# Substitutions in a nanobody modelled against Cas2

The starting design is a 115-residue nanobody modelled on the CRISPR-associated endonuclease Cas2 from Ruminobacter. All structures and outcomes here are computed predictions, and none has been tested experimentally.

Target sequence: MIGGVMMSDNNPKYVICYDVSDDKRRRSLVRCLNFYGDRVQGSVFEAFLDPDLLDEMQFKISKIIDDRTDSVFIYPLNGVTEALVKRMGANNYDVPERSSFFIM

Starting nanobody: QVQLVESGGGLVQAGGSLRLSCAASGFTGSITIMAWYRQAPGKEREWVAAIFIHTGSTKYADSVKGRFTISRDNAKNTVYLQMNSLKPEDTAVYYCYVLNVRTYWGQGTQVTVSA

Here is the predicted structure of the unmutated complex.
Amino acid sequence: MIGGVMMSDNNPKYVICYDVSDDKRRRSLVRCLNFYGDRVQGSVFEAFLDPDLLDEMQFKISKIIDDRTDSVFIYPLNGVTEALVKRMGANNYDVPERSSFFIM
Amino acid sequence: QVQLVESGGGLVQAGGSLRLSCAASGFTGSITIMAWYRQAPGKEREWVAAIFIHTGSTKYADSVKGRFTISRDNAKNTVYLQMNSLKPEDTAVYYCYVLNVRTYWGQGTQVTVSA
């Protein structure tokens, strides 16, 4: 197939960091985050999300965590800030990739 | 200062209706999600309904689908929960929830449904 490749399918990357001490809630959160993105460190996920998927993920997180003891921070990266990310140290982690269906 | 003020709770007979309101004020930045949770005596808090501000989409817990409607007054930053065909099982303290740059909870309003 030629043409129609989604140049506009360039969703921002989000870095999702969490601190959840309860084992059951933490496992549920990990299952949720694995649906949307990829684990890049012990408590860190990365995901490429349009606004609807971001809203859906935030909603699911809100149902899983206990606001009194748990926290989840979501950092948006646009094209500029994504290019500035530094990854120092061990090189044995997977880096999530954007979709590769556009023609280069 | 962020404030969430719930109102509209009360005592009602089974089959009746109530409308809850949550007026949200003092937020900097945009609100992402407004929702209602509830907690019955001796039970864990449970989600009831949500509205996604950017899309206007609504979602409901299975136990309230078809009976409850969440809506928003865009001009007033107020969310409503219209509760119809109420059952004794709906008896709970209802809490307003707002996701903005962080999560916020209201103080709660009591809904009691008598048989």
């Amino acid at each position: 197939m030629i043409g129609g490749v989604m140049m506009s399918d360039n969703n921002p990357k989000y870095v999702i960091c969490y601190d959840v001490s309860d084992d059951k809630r933490r496992r549920s959160l990990v299952r949720c985050l694995n649906f949307y993105g990829d684990r890049v460190q012990g408590s860190v996920f990365e995901a490429f999300l349009d606004p609807d998927l971001l809203d859906e993920m935030q909603f699911k997180i809100s149902k899983i965590i206990d606001d009194r003891t748990d926290s989840v921070f979501i950092y948006p990266l646009n094209g500029v800030t994504e290019a500035l990310v530094k990854r120092m140290g061990a090189n044995n982690y997977d880096v999530p990739e954007r979709s590769s269906f556009f023609i280069m | 200062q962020v404030q969430l003020v719930e109102s509209g709770g009360g005592l009602v007979q089974a089959g009746g209706s109530l409308r809850l309101s949550c007026a949200a004020s003092g937020f900097t930045g945009s609100i992402t999600i407004m929702a209602w949770y509830r907690q019955a005596p001796g039970k864990e808090r449970e989600w009831v309904a949500a509205i996604f501000i950017h899309t206007g989409s609504t979602k409901y817990a299975d136990s309230v689908k078809g009976r409850f409607t969440i809506s928003r007054d865009n001009a007033k930053n107020t969310v409503y929960l219209q509760m119809n065909s109420l059952k004794p099982e709906d008896t709970a303290v209802y809490y307003c929830y707002v996701l903005n740059v962080r999560t916020y909870w209201g103080q709660g309003t009591q809904v009691t449904v008598s048989a």

Residues are numbered sequentially along each chain, without an antibody numbering scheme. The nanobody sits against a helical stretch of Cas2, where the target's Phe59 is surrounded by binder residues Ile33 (CDR1), Trp47 (framework), and Ala50, Phe52 and Lys59 (CDR2). Ile33 and Leu99 (CDR3) rest on target Gln58, Phe52 reaches target Asp55, and Trp47 meets target Lys63.

The target's Ser62 lies against Tyr97 (CDR3) and forms a hydrogen bond with framework Tyr37. Beyond the helix, Thr103 (CDR3) and framework Trp105 hydrogen-bond to Asp67 in a target loop.

Each round alters the nanobody and compares it with the parent sequence, meaning the best design so far.

## Round 1: F52N

The predicted verdict on F52N is that it destabilizes binding. In the parent, the CDR2 ring of Phe52 lies against target Asp55 and Phe59, but the variant cannot be placed reliably. Asparagine is smaller and polar, and probably covers the target's aromatic ring poorly.

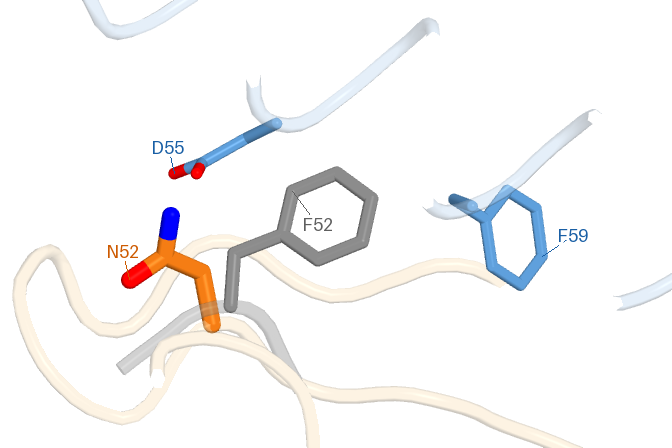
F52N laid onto the parent's pose near target Asp55 and Phe59, with the old side chain gray, the new one orange and target residues blue. Each close-up shows one of several predicted models, with close polar atoms joined by dashes; the discussion ignores those that don't recur across predictions.

## Round 2: F52S/L99W

Between F52S/L99W and the parent sequence, the predicted advantage lies heavily with the parent. Serine removes the ring next to target Phe59, while tryptophan adds bulk where Leu99 meets target Gln58. The variant's position is uncertain, and either substitution could be responsible.

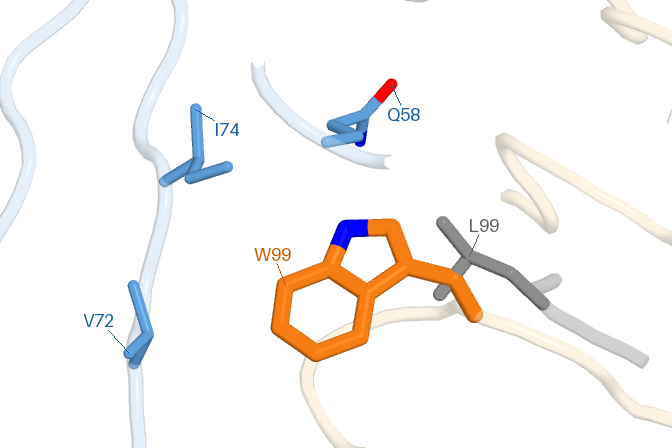
L99W with target Gln58, Val72 and Ile74.

## Round 3: T32I

Predicted binding strength for T32I is far lower than for the parent. Thr32 in CDR1 only grazes target Asp55 and Gln58, so its contacts hardly explain a loss this large. Its hydroxyl may suit these polar neighbors or support the loop, but no dependable model of the variant is available to check.

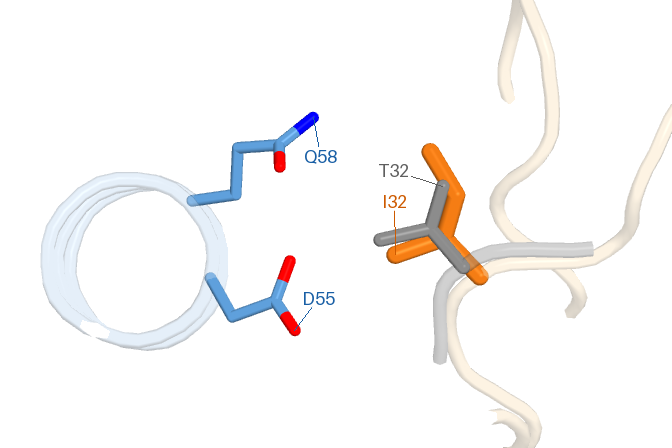
T32I beside target Asp55 and Gln58.

## Round 4: I33V

I33V is a probable impairment on this target, and a large one in the prediction. Ile33 touches both Gln58 and Phe59 of the target, and with valine the complex is no longer well defined. Valine is just one carbon shorter, which suggests that reach matters here.

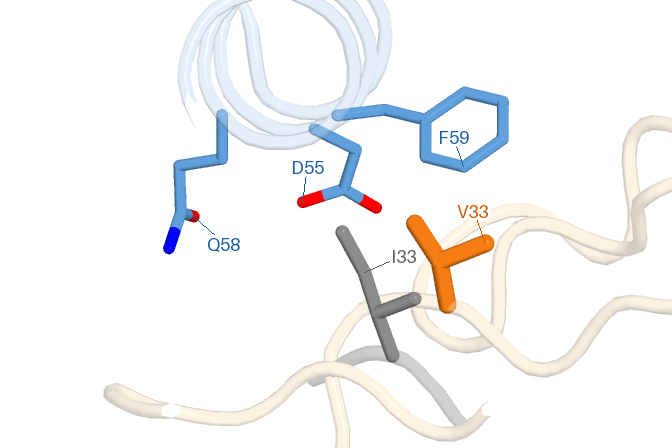
I33V with target Asp55, Gln58 and Phe59.

## Round 5: T32V

Following T32V, the nanobody is expected to bind much less tightly, and its placement becomes unclear. Valine has nearly the shape of threonine, with a methyl in place of the hydroxyl. Extra bulk is therefore an unlikely explanation, and the polar group beside target Asp55 and Gln58 appears to matter.

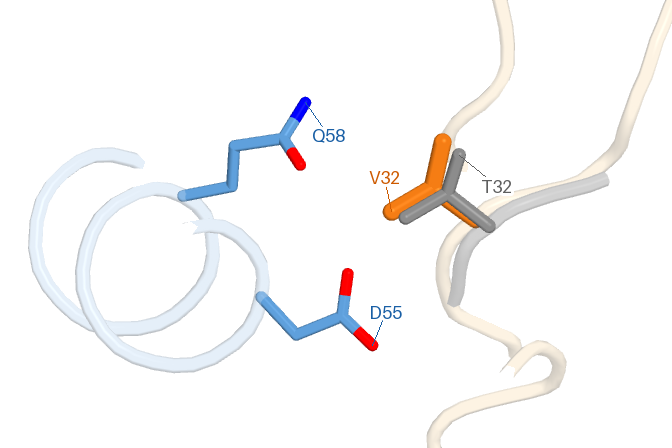
T32V beside target Asp55 and Gln58.

## Round 6: H54Y/L99D

The H54Y/L99D variant is predicted to be strongly destabilizing for binding. Tyrosine replaces a CDR2 histidine that only brushes target Asp55, and aspartate puts a negative charge where Leu99 rests on target Gln58. That charge may be costly on an acidic helix, but the pose is unresolved and the two effects cannot be separated.

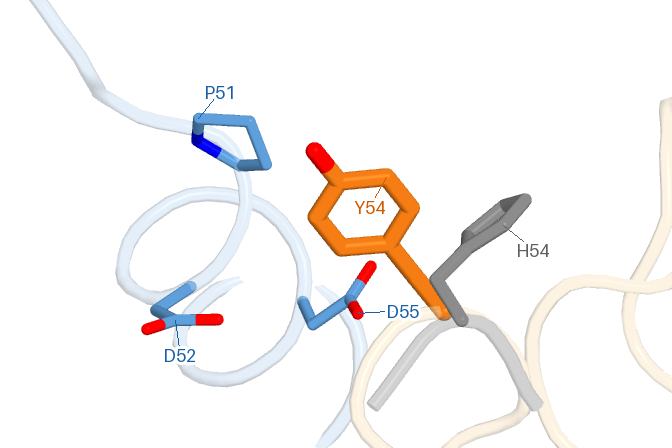
H54Y laid onto the parent's pose near target Pro51, Asp52 and Asp55.

## Round 7: F52V

Set against F52V, the parent holds a wide predicted advantage. Valine keeps the position hydrophobic, yet no reliable arrangement replaces the contacts of Phe52 with target Asp55 and Phe59. Taken with F52N, this suggests a need for the ring's size and flat face.

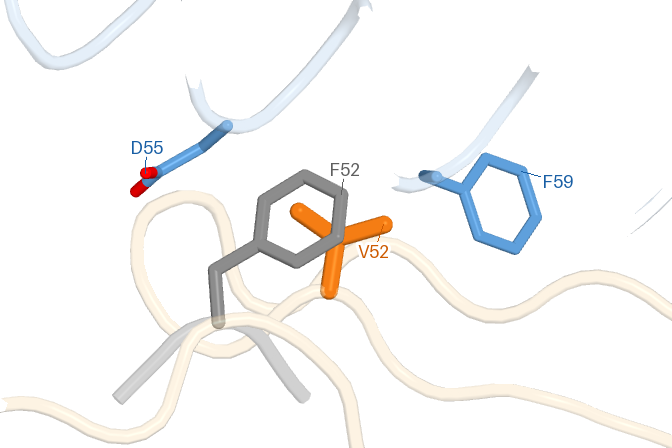
F52V with target Asp55 and Phe59.

## Round 8: A50I

Modelled binding for A50I is weaker than for the parent. The methyl of Ala50 already touches target Phe59, so the much larger isoleucine may crowd it. The variant's geometry is too uncertain to confirm this.

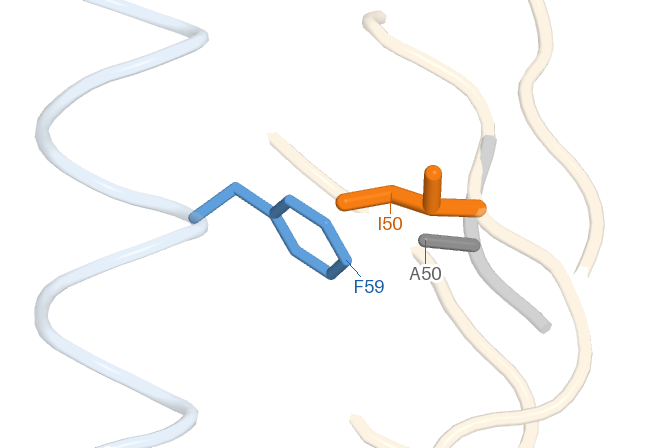
A50I next to target Phe59.

## Round 9: T32H

T32H registers as a probable severe impairment of predicted binding, with no settled pose. Histidine is polar, but its ring is larger than threonine and presents its polar atoms differently to target Asp55 and Gln58. Position 32 seems to need small size as well as polarity.

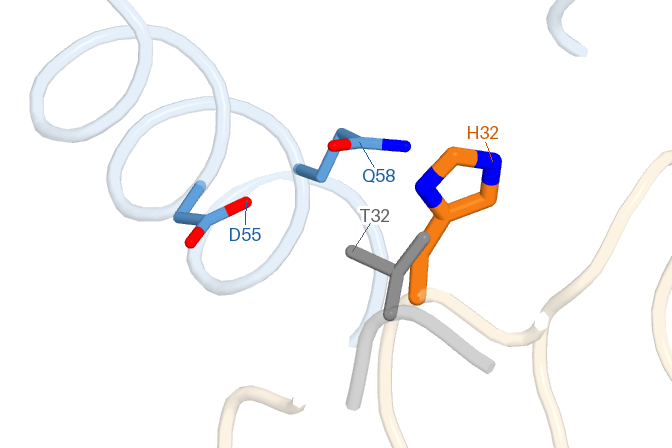
T32H beside target Asp55 and Gln58.

## Round 10: T32I/Y97M

With T32I/Y97M, the nanobody is predicted to hold the target far less tightly and cannot be positioned with confidence. Methionine replaces the CDR3 ring that lies on target Ser62. Because T32I alone already produces a large drop, this round says little about Tyr97.

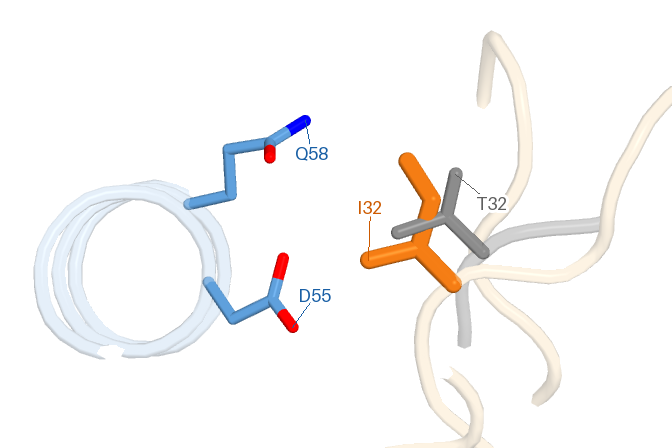
T32I, from the double variant, with target Asp55 and Gln58.

## Round 11: T103H

The computed verdict on T103H is a large destabilization of binding. Thr103 in CDR3 hydrogen-bonds to target Asp67, whereas the variant yields no trustworthy complex. Histidine can also donate a hydrogen bond, but probably not from the same spot.

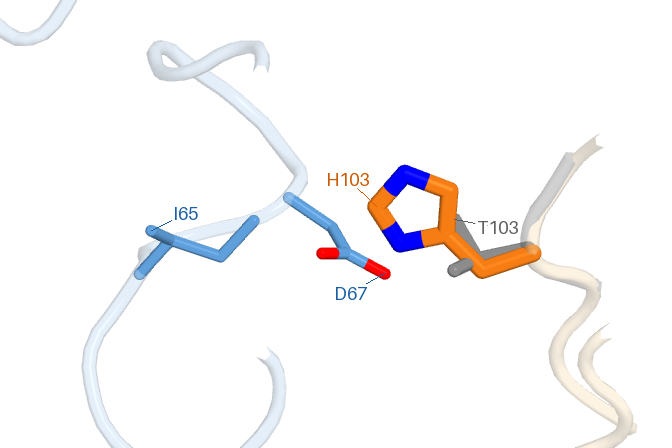
T103H laid onto the parent's pose near target Ile65 and Asp67.

## Round 12: L99T

In the comparison with L99T, the prediction greatly favors the parent. Threonine is shorter and more polar than leucine, and may give up the nonpolar contact along the side chain of target Gln58. Where the variant would sit remains undetermined.

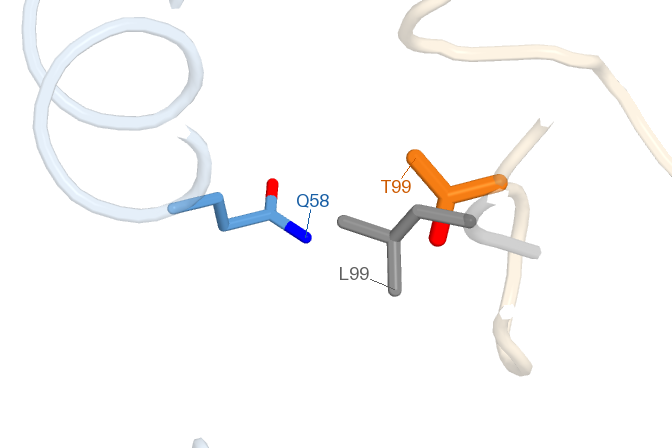
L99T next to target Gln58.

## Round 13: A50T/L99I

Predicted binding strength for A50T/L99I is higher than for the parent. Thr50 lies against target Phe59 as alanine did, and Ile99 takes over leucine's contact with target Gln58. With the partners unchanged, a closer fit is a plausible cause: threonine adds modest volume, and isoleucine reshapes a side chain that stays hydrophobic. Neither is tried alone, so the credit belongs to the pair, which enters the parent sequence.

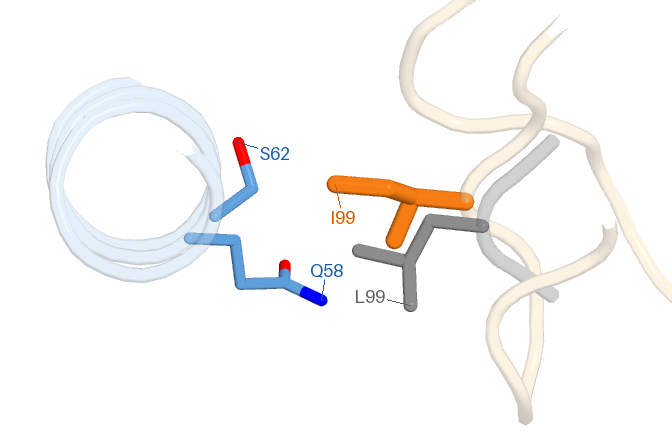
L99I with target Gln58 and Ser62.

## Round 14: T103S

T103S is a probable impairment, according to the model. In the new parent, Thr103 touches target Asp67 only lightly, and the serine variant has no clear placement. Serine keeps the hydroxyl but loses the methyl, which may help orient that hydroxyl or steady CDR3.

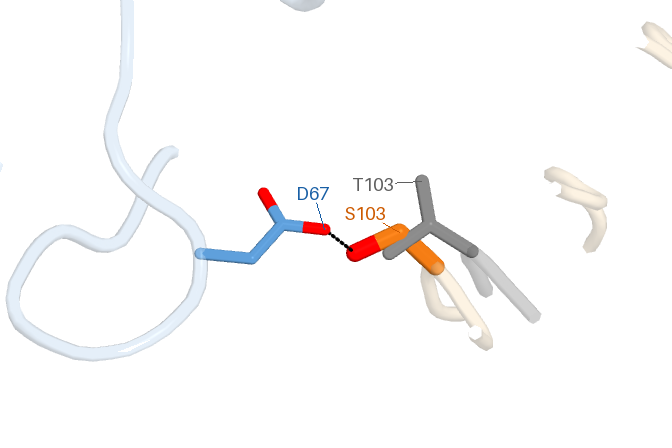
T103S near target Asp67.

## Round 15: N100Y

Following N100Y, the nanobody is expected to bind more tightly. Neither asparagine nor tyrosine at this CDR3 position makes a lasting contact with the target, so the contacts do not explain the gain. An effect on loop shape is possible. Tyr100 is carried forward.

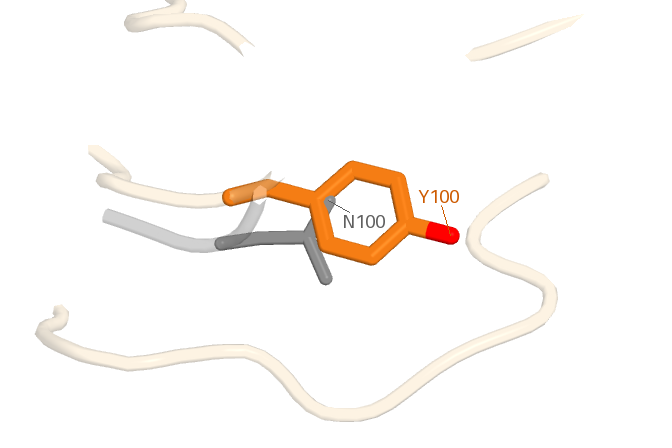
N100Y, with no target residue close enough to be drawn.

## Round 16: H54R

H54R is predicted to stabilize binding. His54 only skims target Asp52 and Asp55, whereas Arg54 forms salt bridges with both. It also hydrogen-bonds to the backbone of target Pro51 and lies against Pro51 and Asp52. A long side chain with a positive tip suits this acidic part of the helix, which probably accounts for the gain. Arg54 joins the parent sequence.

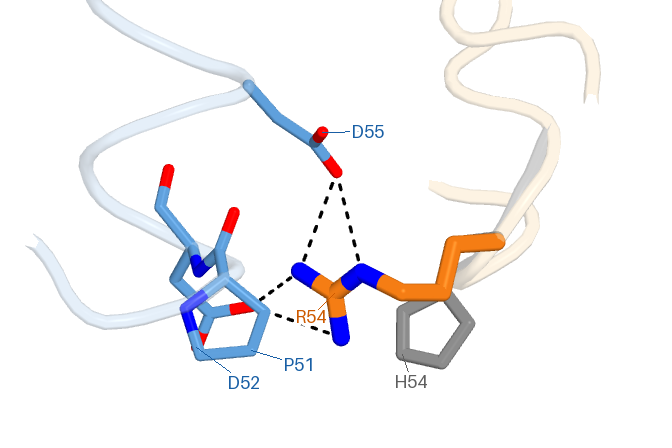
H54R with target Pro51, Asp52 and Asp55.

## Round 17: I33V

When I33V is compared with the updated parent, the predicted advantage goes to the parent. Ile33 now makes only a glancing contact with target Phe59, and Val33 keeps no steady contact with the target. The loss is smaller than in round 4, consistent with a more peripheral role for this residue.

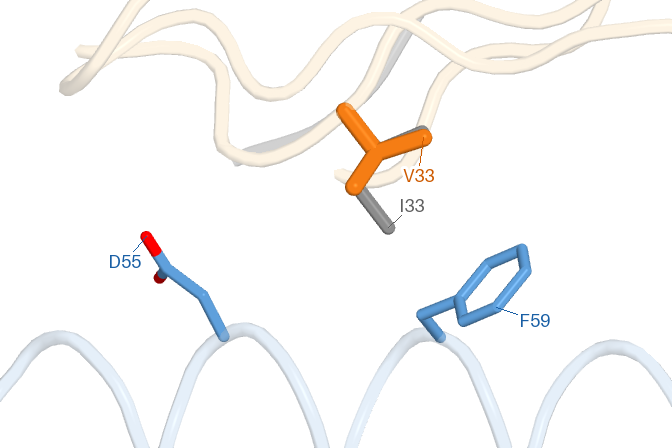
I33V with target Asp55 and Phe59.

## Round 18: T50W

Computed binding strength for T50W is far below the parent's. Trp50 extends the contact from target Phe59 to Gln58 and Ser62. Elsewhere, however, Thr32 loses its packing on target Asp55, Arg54 on target Asp52, and Ile99 on target Gln58. The large ring appears to wedge the surfaces apart, so its added contacts come at the expense of the wider fit.

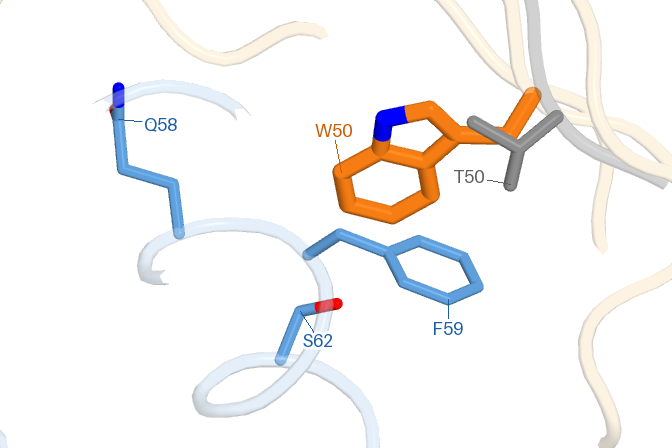
T50W with target Gln58, Phe59 and Ser62.

## The resulting design: A50T/H54R/L99I/N100Y

The best design carries A50T/H54R/L99I/N100Y. It is predicted to bind far better than the starting nanobody, and its interface is modelled with confidence.

Final sequence: QVQLVESGGGLVQAGGSLRLSCAASGFTGSITIMAWYRQAPGKEREWVATIFIRTGSTKYADSVKGRFTISRDNAKNTVYLQMNSLKPEDTAVYYCYVIYVRTYWGQGTQVTVSA

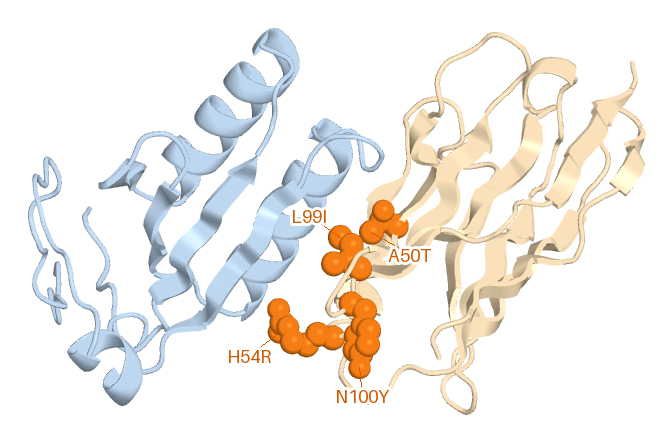
The whole final complex, with the target pale blue, the binder pale orange and the side chains that differ from the start as orange spheres.

## What the target wants from a binder

The predictions favor a close fit around the target's Phe59, supplied by binder residues Trp47, Thr50, Phe52 and Lys59. Position 52 does best with its aromatic ring, and position 50 with a small side chain. Isoleucine is preferred to valine at nearby position 33.

At the acidic part of the helix, they favor arginine at binder position 54, reaching target Asp52, Asp55 and the Pro51 backbone. Position 32 does best with a small, polar threonine, which in the final model lies against target Asp55 and Gln58. Target Gln58 also suits a medium-sized aliphatic residue at position 99, with isoleucine favored in combination with Thr50.

Further along, binder Tyr97 covers target Ser62, while Thr103 and Trp105 hydrogen-bond to target Asp67. Trp47, Lys59, Tyr97 and Trp105 are never varied alone, so their importance is inferred only from contacts. Tyr100 is favored without a steady contact of its own.

The predictions argue against bulky residues at position 50, smaller side chains at 33 and 52, and a short polar residue at 99. They also disfavor every tested replacement of Thr32 and Thr103, even those that look conservative.